Researcher: The target is an addiction module component from Micromonospora, possibly a single domain of it, and the binder is an antibody Fv.

Target: MKVHDPSSQAMQKDYEISDIERLMGKRDWKNYDEVISWLKKEGDEDRRFTPGEVQHMIDDLSRARDKRMDFVRDPEQLYQKLKSSR

Starting antibody: VH: QVQLVQSGAEVKKPGSSVKVSCKAFGGTLSNSPVSWVRQAPGQGLEWMGRIKPFYGITNYAQKFQGRVTLIADKSTNTAYMELSSLRSEDTAVYYCAGLIPPRNGRRTRIWGQGTMVTVSS VL: DIQMTQSPSSLSASVGDRVTITCRASQGIGTNLAWYQQKPEKAPKSLIYAASYLDSGVPSRFSGSGSGTDFTLTISSLQPEDFATYYCQQYYTTPRTFGGGTKVEIK

Where is the site?

Modeller: It spans the target's helical residues around Glu45 and Gln55, the loop carrying Arg47 and Arg48, and nearby Lys26 and Arg27. Numbering runs sequentially along each chain, not by an antibody scheme. All structures and binding effects here are computed, not measured, and may be mistaken.

Researcher: The opening round pairs heavy-chain R50A with light-chain Y49F. What happens to binding?

Modeller: Predicted binding drops sharply. Heavy-chain Arg50 starts with a salt bridge to the target's Glu45 and a hydrogen bond to its Lys41 backbone, while light-chain Tyr49 rests against target Arg47. Alanine can form neither bond, but the variant has no reliable pose to show which swap matters.

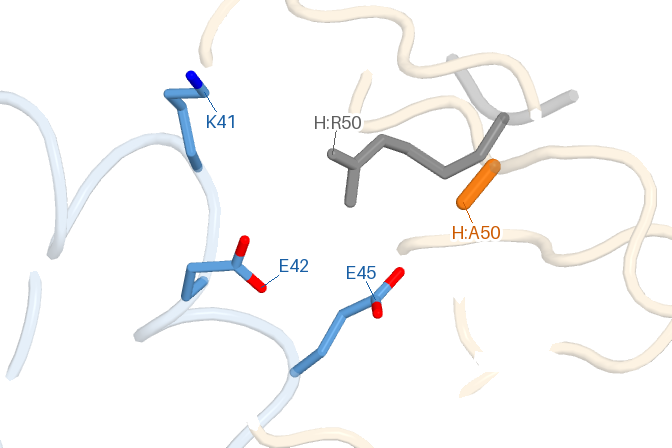
Heavy-chain R50A near target Lys41, Glu42 and Glu45, with the old side chain gray, the new one orange and target residues blue. The close-ups each come from a single predicted structure, whose polar contacts are dashed; the description keeps to bonds found in a majority of the models.

Researcher: Would heavy-chain R50F alone outcompete the current lead?

Modeller: No, it is predicted to lose. Its pose is uncertain, but this swap isolates the position. Phenylalanine offers bulk without charge or a hydrogen-bond donor, which suggests that Arg50's polar bonds matter.

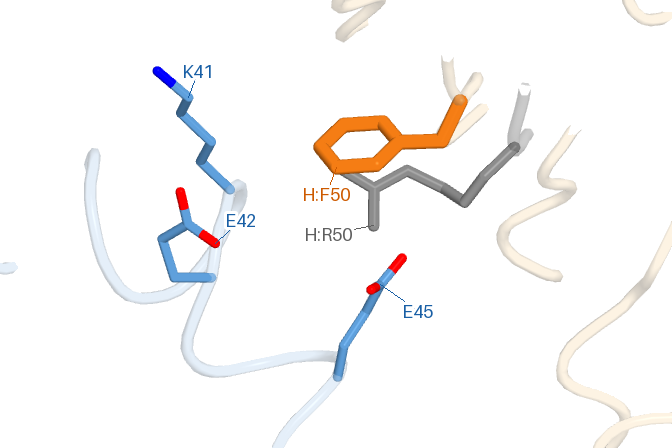
Heavy-chain R50F near target Lys41, Glu42 and Glu45.

Researcher: Is heavy-chain R50D with heavy-chain G105M an upgrade or a downgrade?

Modeller: A large predicted downgrade, with no dependable pose. Aspartate would face the target's Glu45 and probably be repelled. Gly105 only grazes target Thr50 and Pro51, and methionine's effect there can't be separated out.

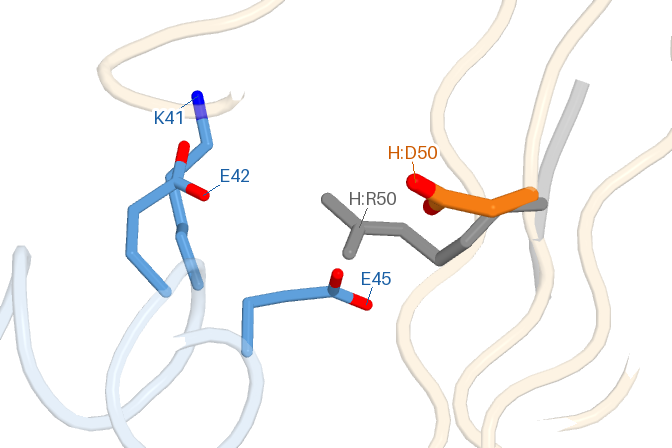
Heavy-chain R50D near target Lys41, Glu42 and Glu45.

Researcher: How do heavy-chain Y55H and light-chain Y92R alter the interaction?

Modeller: The predicted interaction is greatly diminished, and the placement is unclear. Tyr55 lies against the target's Lys40 and Ile58 and hydrogen-bonds to Gln55, while Tyr92 leans on target Arg27. Histidine has less reach, and arginine would bring like charges together, so either could contribute.

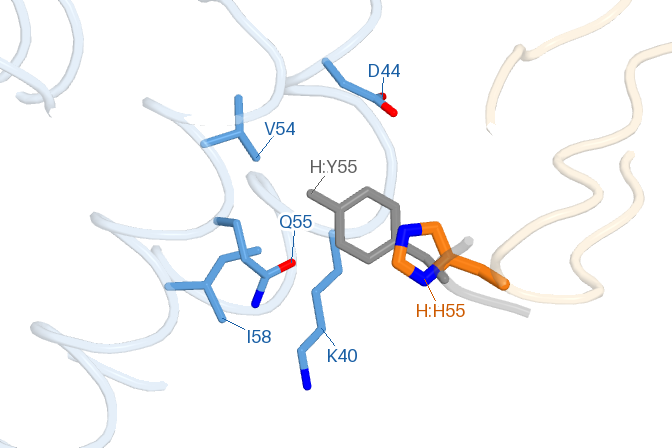
Heavy-chain Y55H near target Lys40, Asp44, Gln55 and Ile58.

Researcher: I'm tempted to drop heavy-chain Y55L with light-chain Y49Q. Would I miss a better binder?

Modeller: No, drop it; predicted binding declines steeply. Both swaps remove rings that lie along long target side chains, Lys40 and Arg47 respectively. Losing those flat surfaces may hurt, though there is no trustworthy structure to check.

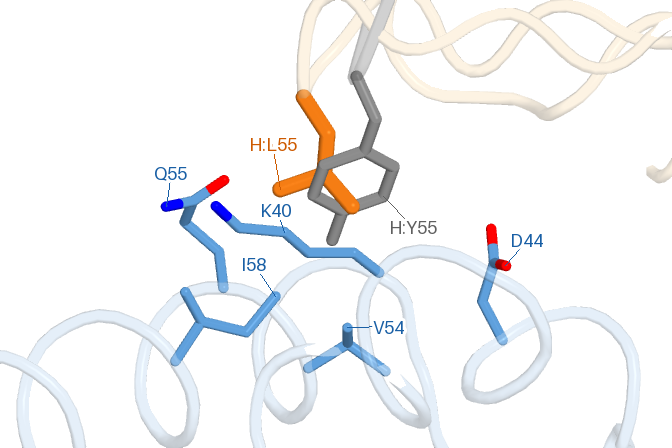
Heavy-chain Y55L near target Lys40, Asp44, Gln55 and Ile58.

Researcher: What happens to binding with heavy-chain R107M and light-chain Y49E?

Modeller: It is expected to fall a long way. Arg107 forms a salt bridge with the target's Asp44, hydrogen-bonds to that residue's backbone and touches Pro51. Methionine gives up the charge, and glutamate removes the ring beside target Arg47. With the pose unresolved, neither can be singled out.

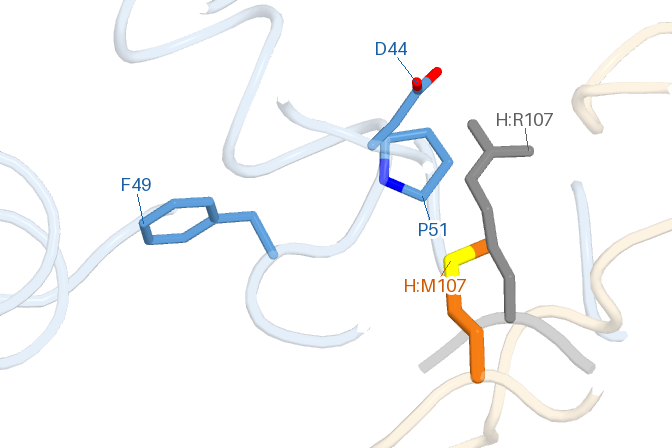
Heavy-chain R107M near target Asp44, Phe49 and Pro51.

Researcher: Would heavy-chain R106N with light-chain N32F beat the current lead?

Modeller: Plausibly not; the predictions are evenly matched. Arg106 lies along the target's Arg47 to Thr50, although close to the like charge of Arg22. Asparagine holds no lasting contact, and heavy-chain Arg107 loses its salt bridge. Meanwhile, Phe32 settles against target Lys26, Trp38 and Asp46, where Asn32 only brushes Asp46. The gains and losses may cancel.

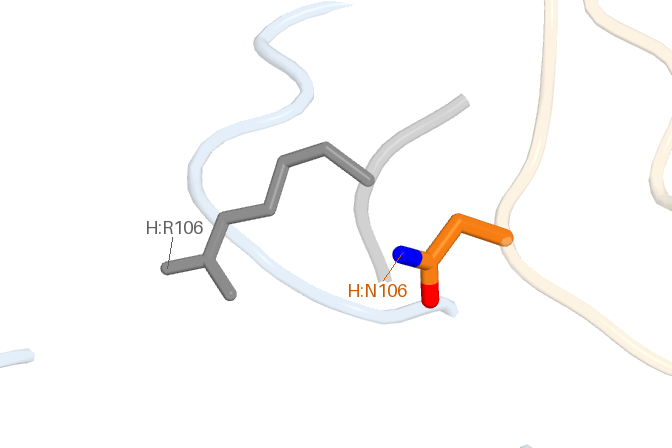
Heavy-chain R106N, with the old binder laid onto the new pose and no target residue close enough to draw.

Researcher: Light-chain T31I with light-chain Y92D: upgrade or downgrade?

Modeller: A predicted downgrade, without a well-defined pose. Thr31 only skims the target's Arg48, and isoleucine offers that charge no partner. Aspartate might seem suited to target Arg27, but it sacrifices the ring resting there, which could be the cost.

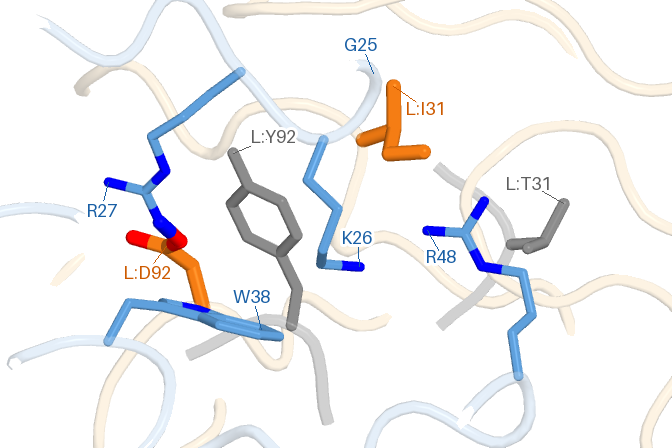
Light-chain Y92D and T31I near target Lys26, Arg27, Trp38 and Arg48.

Researcher: What do heavy-chain Y55K and light-chain Y92F do to the interaction?

Modeller: They leave its predicted strength about unaltered. Lys55 fails to hold tyrosine's contacts, and heavy-chain Arg50 and Lys52 lose hydrogen bonds to the target's backbone. However, Phe92 keeps target Arg27 and adds Lys26 and Trp38, while Arg50 gains a salt bridge to Glu42. Those additions may compensate.

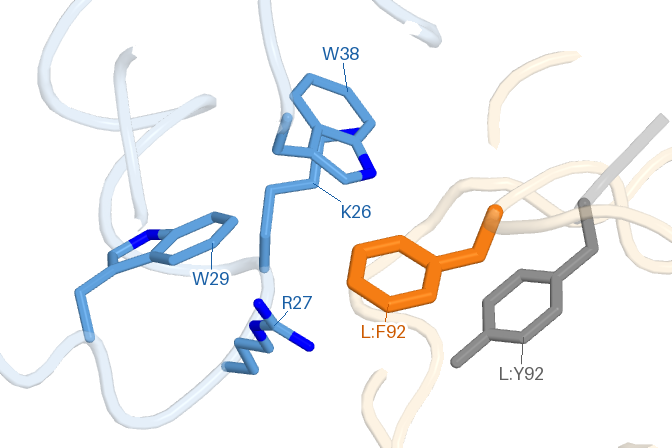
Light-chain Y92F near target Lys26, Arg27, Trp29 and Trp38.

Researcher: Would skipping heavy-chain Y55N with heavy-chain N59Y mean missing a better binder?

Modeller: No, skip it; predicted binding is far weaker. Asparagine is probably too small to cover the target's Lys40 and Ile58 as Tyr55 does. Asn59 hardly reaches target Lys41, and the pose is too uncertain to say what tyrosine does there.

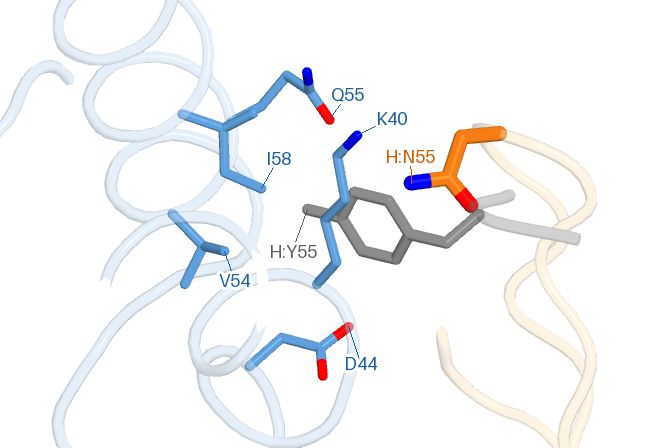
Heavy-chain Y55N near target Lys40, Asp44, Gln55 and Ile58.

Researcher: This round has light-chain Y49F and Y53P. What happens to binding?

Modeller: Predicted binding stays put. Phe49 still rests on the target's Arg47, so the hydroxyl looks dispensable, which points to R50A as the likelier problem in the opening round. Pro53 gives up most of tyrosine's contact with target Arg48, and a few heavy-chain contacts go too, at little apparent cost.

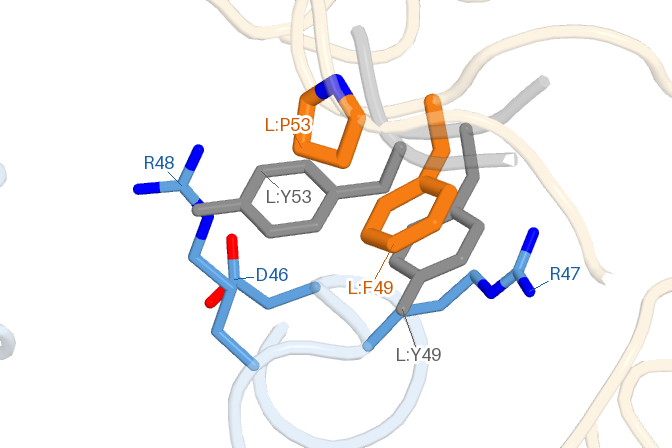
Light-chain Y49F and Y53P near target Asp46, Arg47 and Arg48.

Researcher: Would heavy-chain R107V with light-chain Y91K outcompete the current lead?

Modeller: Probably not; they come out level in the prediction. Valine loses Arg107's bonds to the target's Asp44, while Lys91 adds a salt bridge to Asp46, which tyrosine merely lies against. One charge pair may stand in for another, though the pose also shifts.

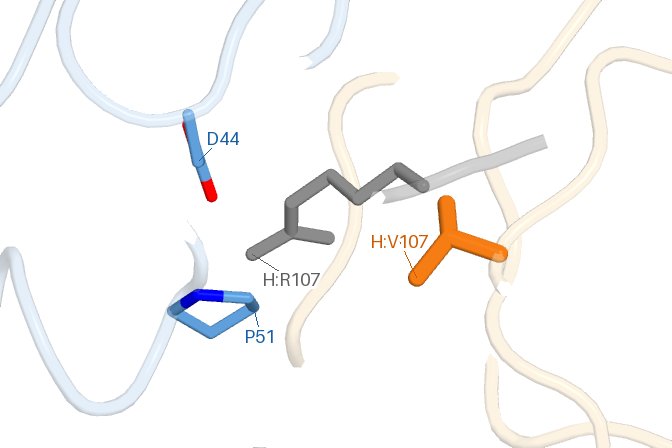
Heavy-chain R107V near target Asp44 and Pro51.

Researcher: Is heavy-chain P33T an upgrade or a downgrade?

Modeller: A predicted upgrade, and it becomes the current lead. Proline sits against the target's Asp44 and Glu45 but cannot donate a hydrogen bond. Threonine keeps the Glu45 contact and bonds to Asp44, while heavy-chain Arg50 gains a salt bridge to Glu42. That seems to outweigh heavy-chain Lys52 losing its bonds to the target's backbone.

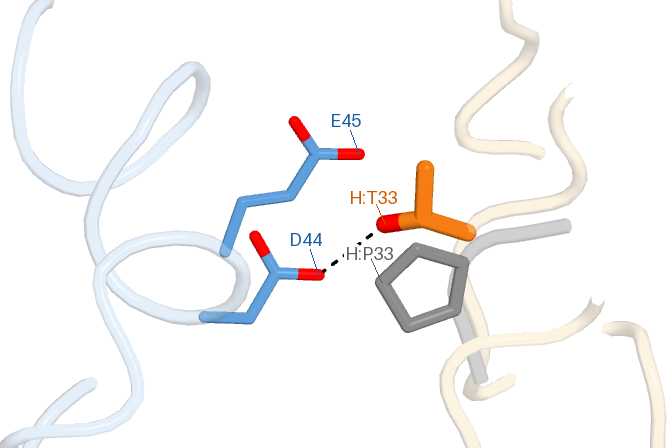
Heavy-chain P33T near target Asp44 and Glu45.

Researcher: How does light-chain Y92I alter the interaction?

Modeller: It is diminished in the prediction. Tyr92 lies against the target's Arg27 and hydrogen-bonds to it through the backbone, whereas isoleucine keeps no stable contact. Since phenylalanine preserves the Arg27 contact, a flat ring seems to matter more than hydrophobicity alone.

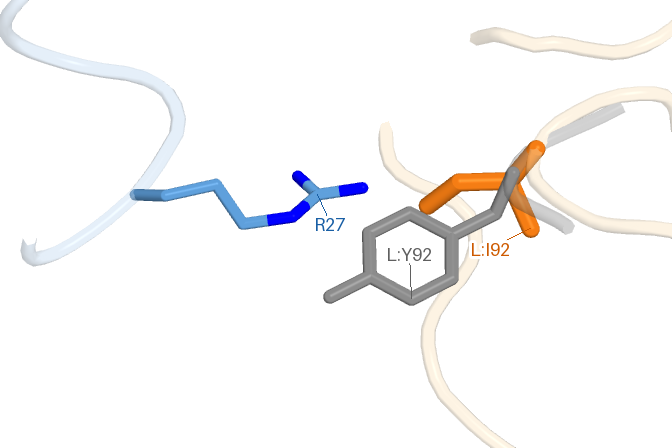
Light-chain Y92I near target Arg27.

Researcher: If I leave out heavy-chain N31K with light-chain T31D, do I miss a better binder?

Modeller: Yes, keep it; it is predicted to bind better, and both swaps join P33T in the current lead. Light-chain Asp31 forms salt bridges with the target's Lys26 and Arg48, where threonine scarcely touches. Heavy-chain position 31 goes from grazing target Asp5 to no persistent contact, and heavy-chain Arg107 loses its salt bridge. The aspartate is the likelier source of the gain, but it isn't tested alone.

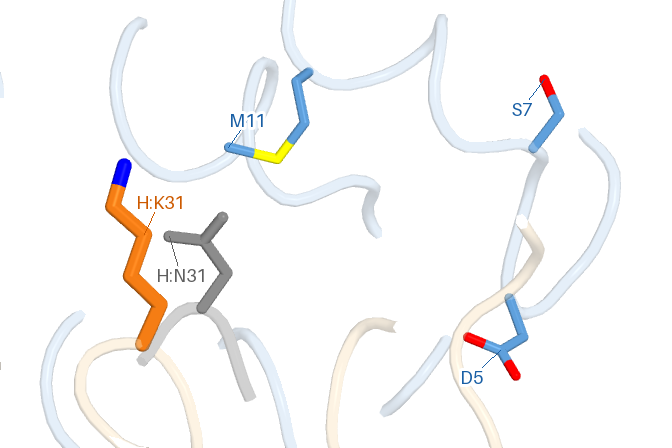
Heavy-chain N31K near target Asp5, Ser7 and Met11.

Researcher: What happens to binding with heavy-chain R107K and R109S?

Modeller: Predicted binding increases, and both swaps are carried forward. In the design they modify, Arg107 only brushes the target's Asp44 and Pro51. Lysine restores the salt bridge and backbone hydrogen bonds and sits against Pro51. Position 109 is marginal before and after. The pose shifts too, bringing heavy-chain Thr33 and Lys52 into bonds with target Glu45, so the benefit may come from the whole rearrangement.

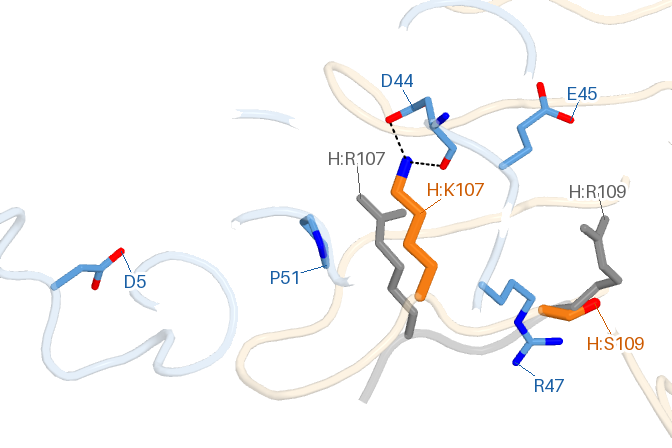
Heavy-chain R107K and R109S near target Asp44, Glu45, Arg47 and Pro51.

Researcher: Would heavy-chain Y55K with heavy-chain N104D outcompete the current lead?

Modeller: No, it is predicted to lose by a wide margin. Tyr55 now covers the target's Lys40, Asp44 and Ile58, but lysine holds only Lys40, and heavy-chain Ile57 loses its contact there. Position 104 only skims the target with either residue. Lost packing is a plausible cause, though Y55K breaks even alongside light-chain Y92F, so context matters and N104D may contribute.

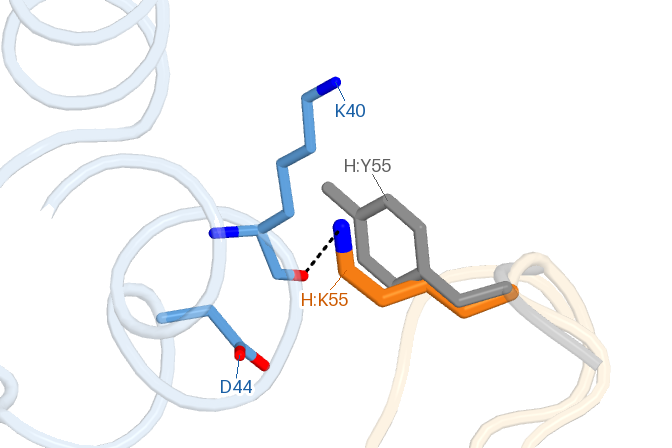
Heavy-chain Y55K near target Lys40 and Asp44, with the old binder laid onto the new pose.

Researcher: Which design is best overall?

Modeller: The one with heavy-chain N31K, P33T, R107K and R109S, plus light-chain T31D. It is predicted to bind far better than the starting antibody, and its interface is modelled with confidence.

Final antibody: VH: QVQLVQSGAEVKKPGSSVKVSCKAFGGTLSKSTVSWVRQAPGQGLEWMGRIKPFYGITNYAQKFQGRVTLIADKSTNTAYMELSSLRSEDTAVYYCAGLIPPRNGRKTSIWGQGTMVTVSS VL: DIQMTQSPSSLSASVGDRVTITCRASQGIGDNLAWYQQKPEKAPKSLIYAASYLDSGVPSRFSGSGSGTDFTLTISSLQPEDFATYYCQQYYTTPRTFGGGTKVEIK

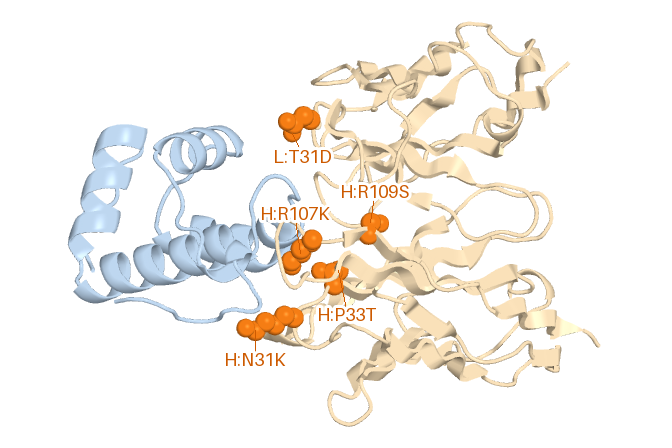
The whole final complex, with the target pale blue, the binder pale orange and side chains that differ from the start as orange spheres.

Researcher: What does this target want from a binder?

Modeller: The predictions favor matching charges patch by patch. The target's acidic Glu42, Asp44 and Glu45 are met by heavy-chain Arg50, Lys52 and Lys107 and light-chain Arg96, with a small hydrogen-bond donor, threonine, at heavy-chain 33. Its basic Lys26, Arg47 and Arg48 pair with light-chain Asp31 and Asp55. Several of these residues are never varied, so their support comes from modelled contacts alone.

The predictions also favor aromatic rings along the target's long side chains: heavy-chain Tyr55 over Lys40 and Ile58, and tyrosine or phenylalanine at light-chain 49 and 92, against Arg47 and Arg27. They argue against removing the positive charge at heavy-chain 50 or giving up those rings, even for an acid that appears to match a nearby arginine.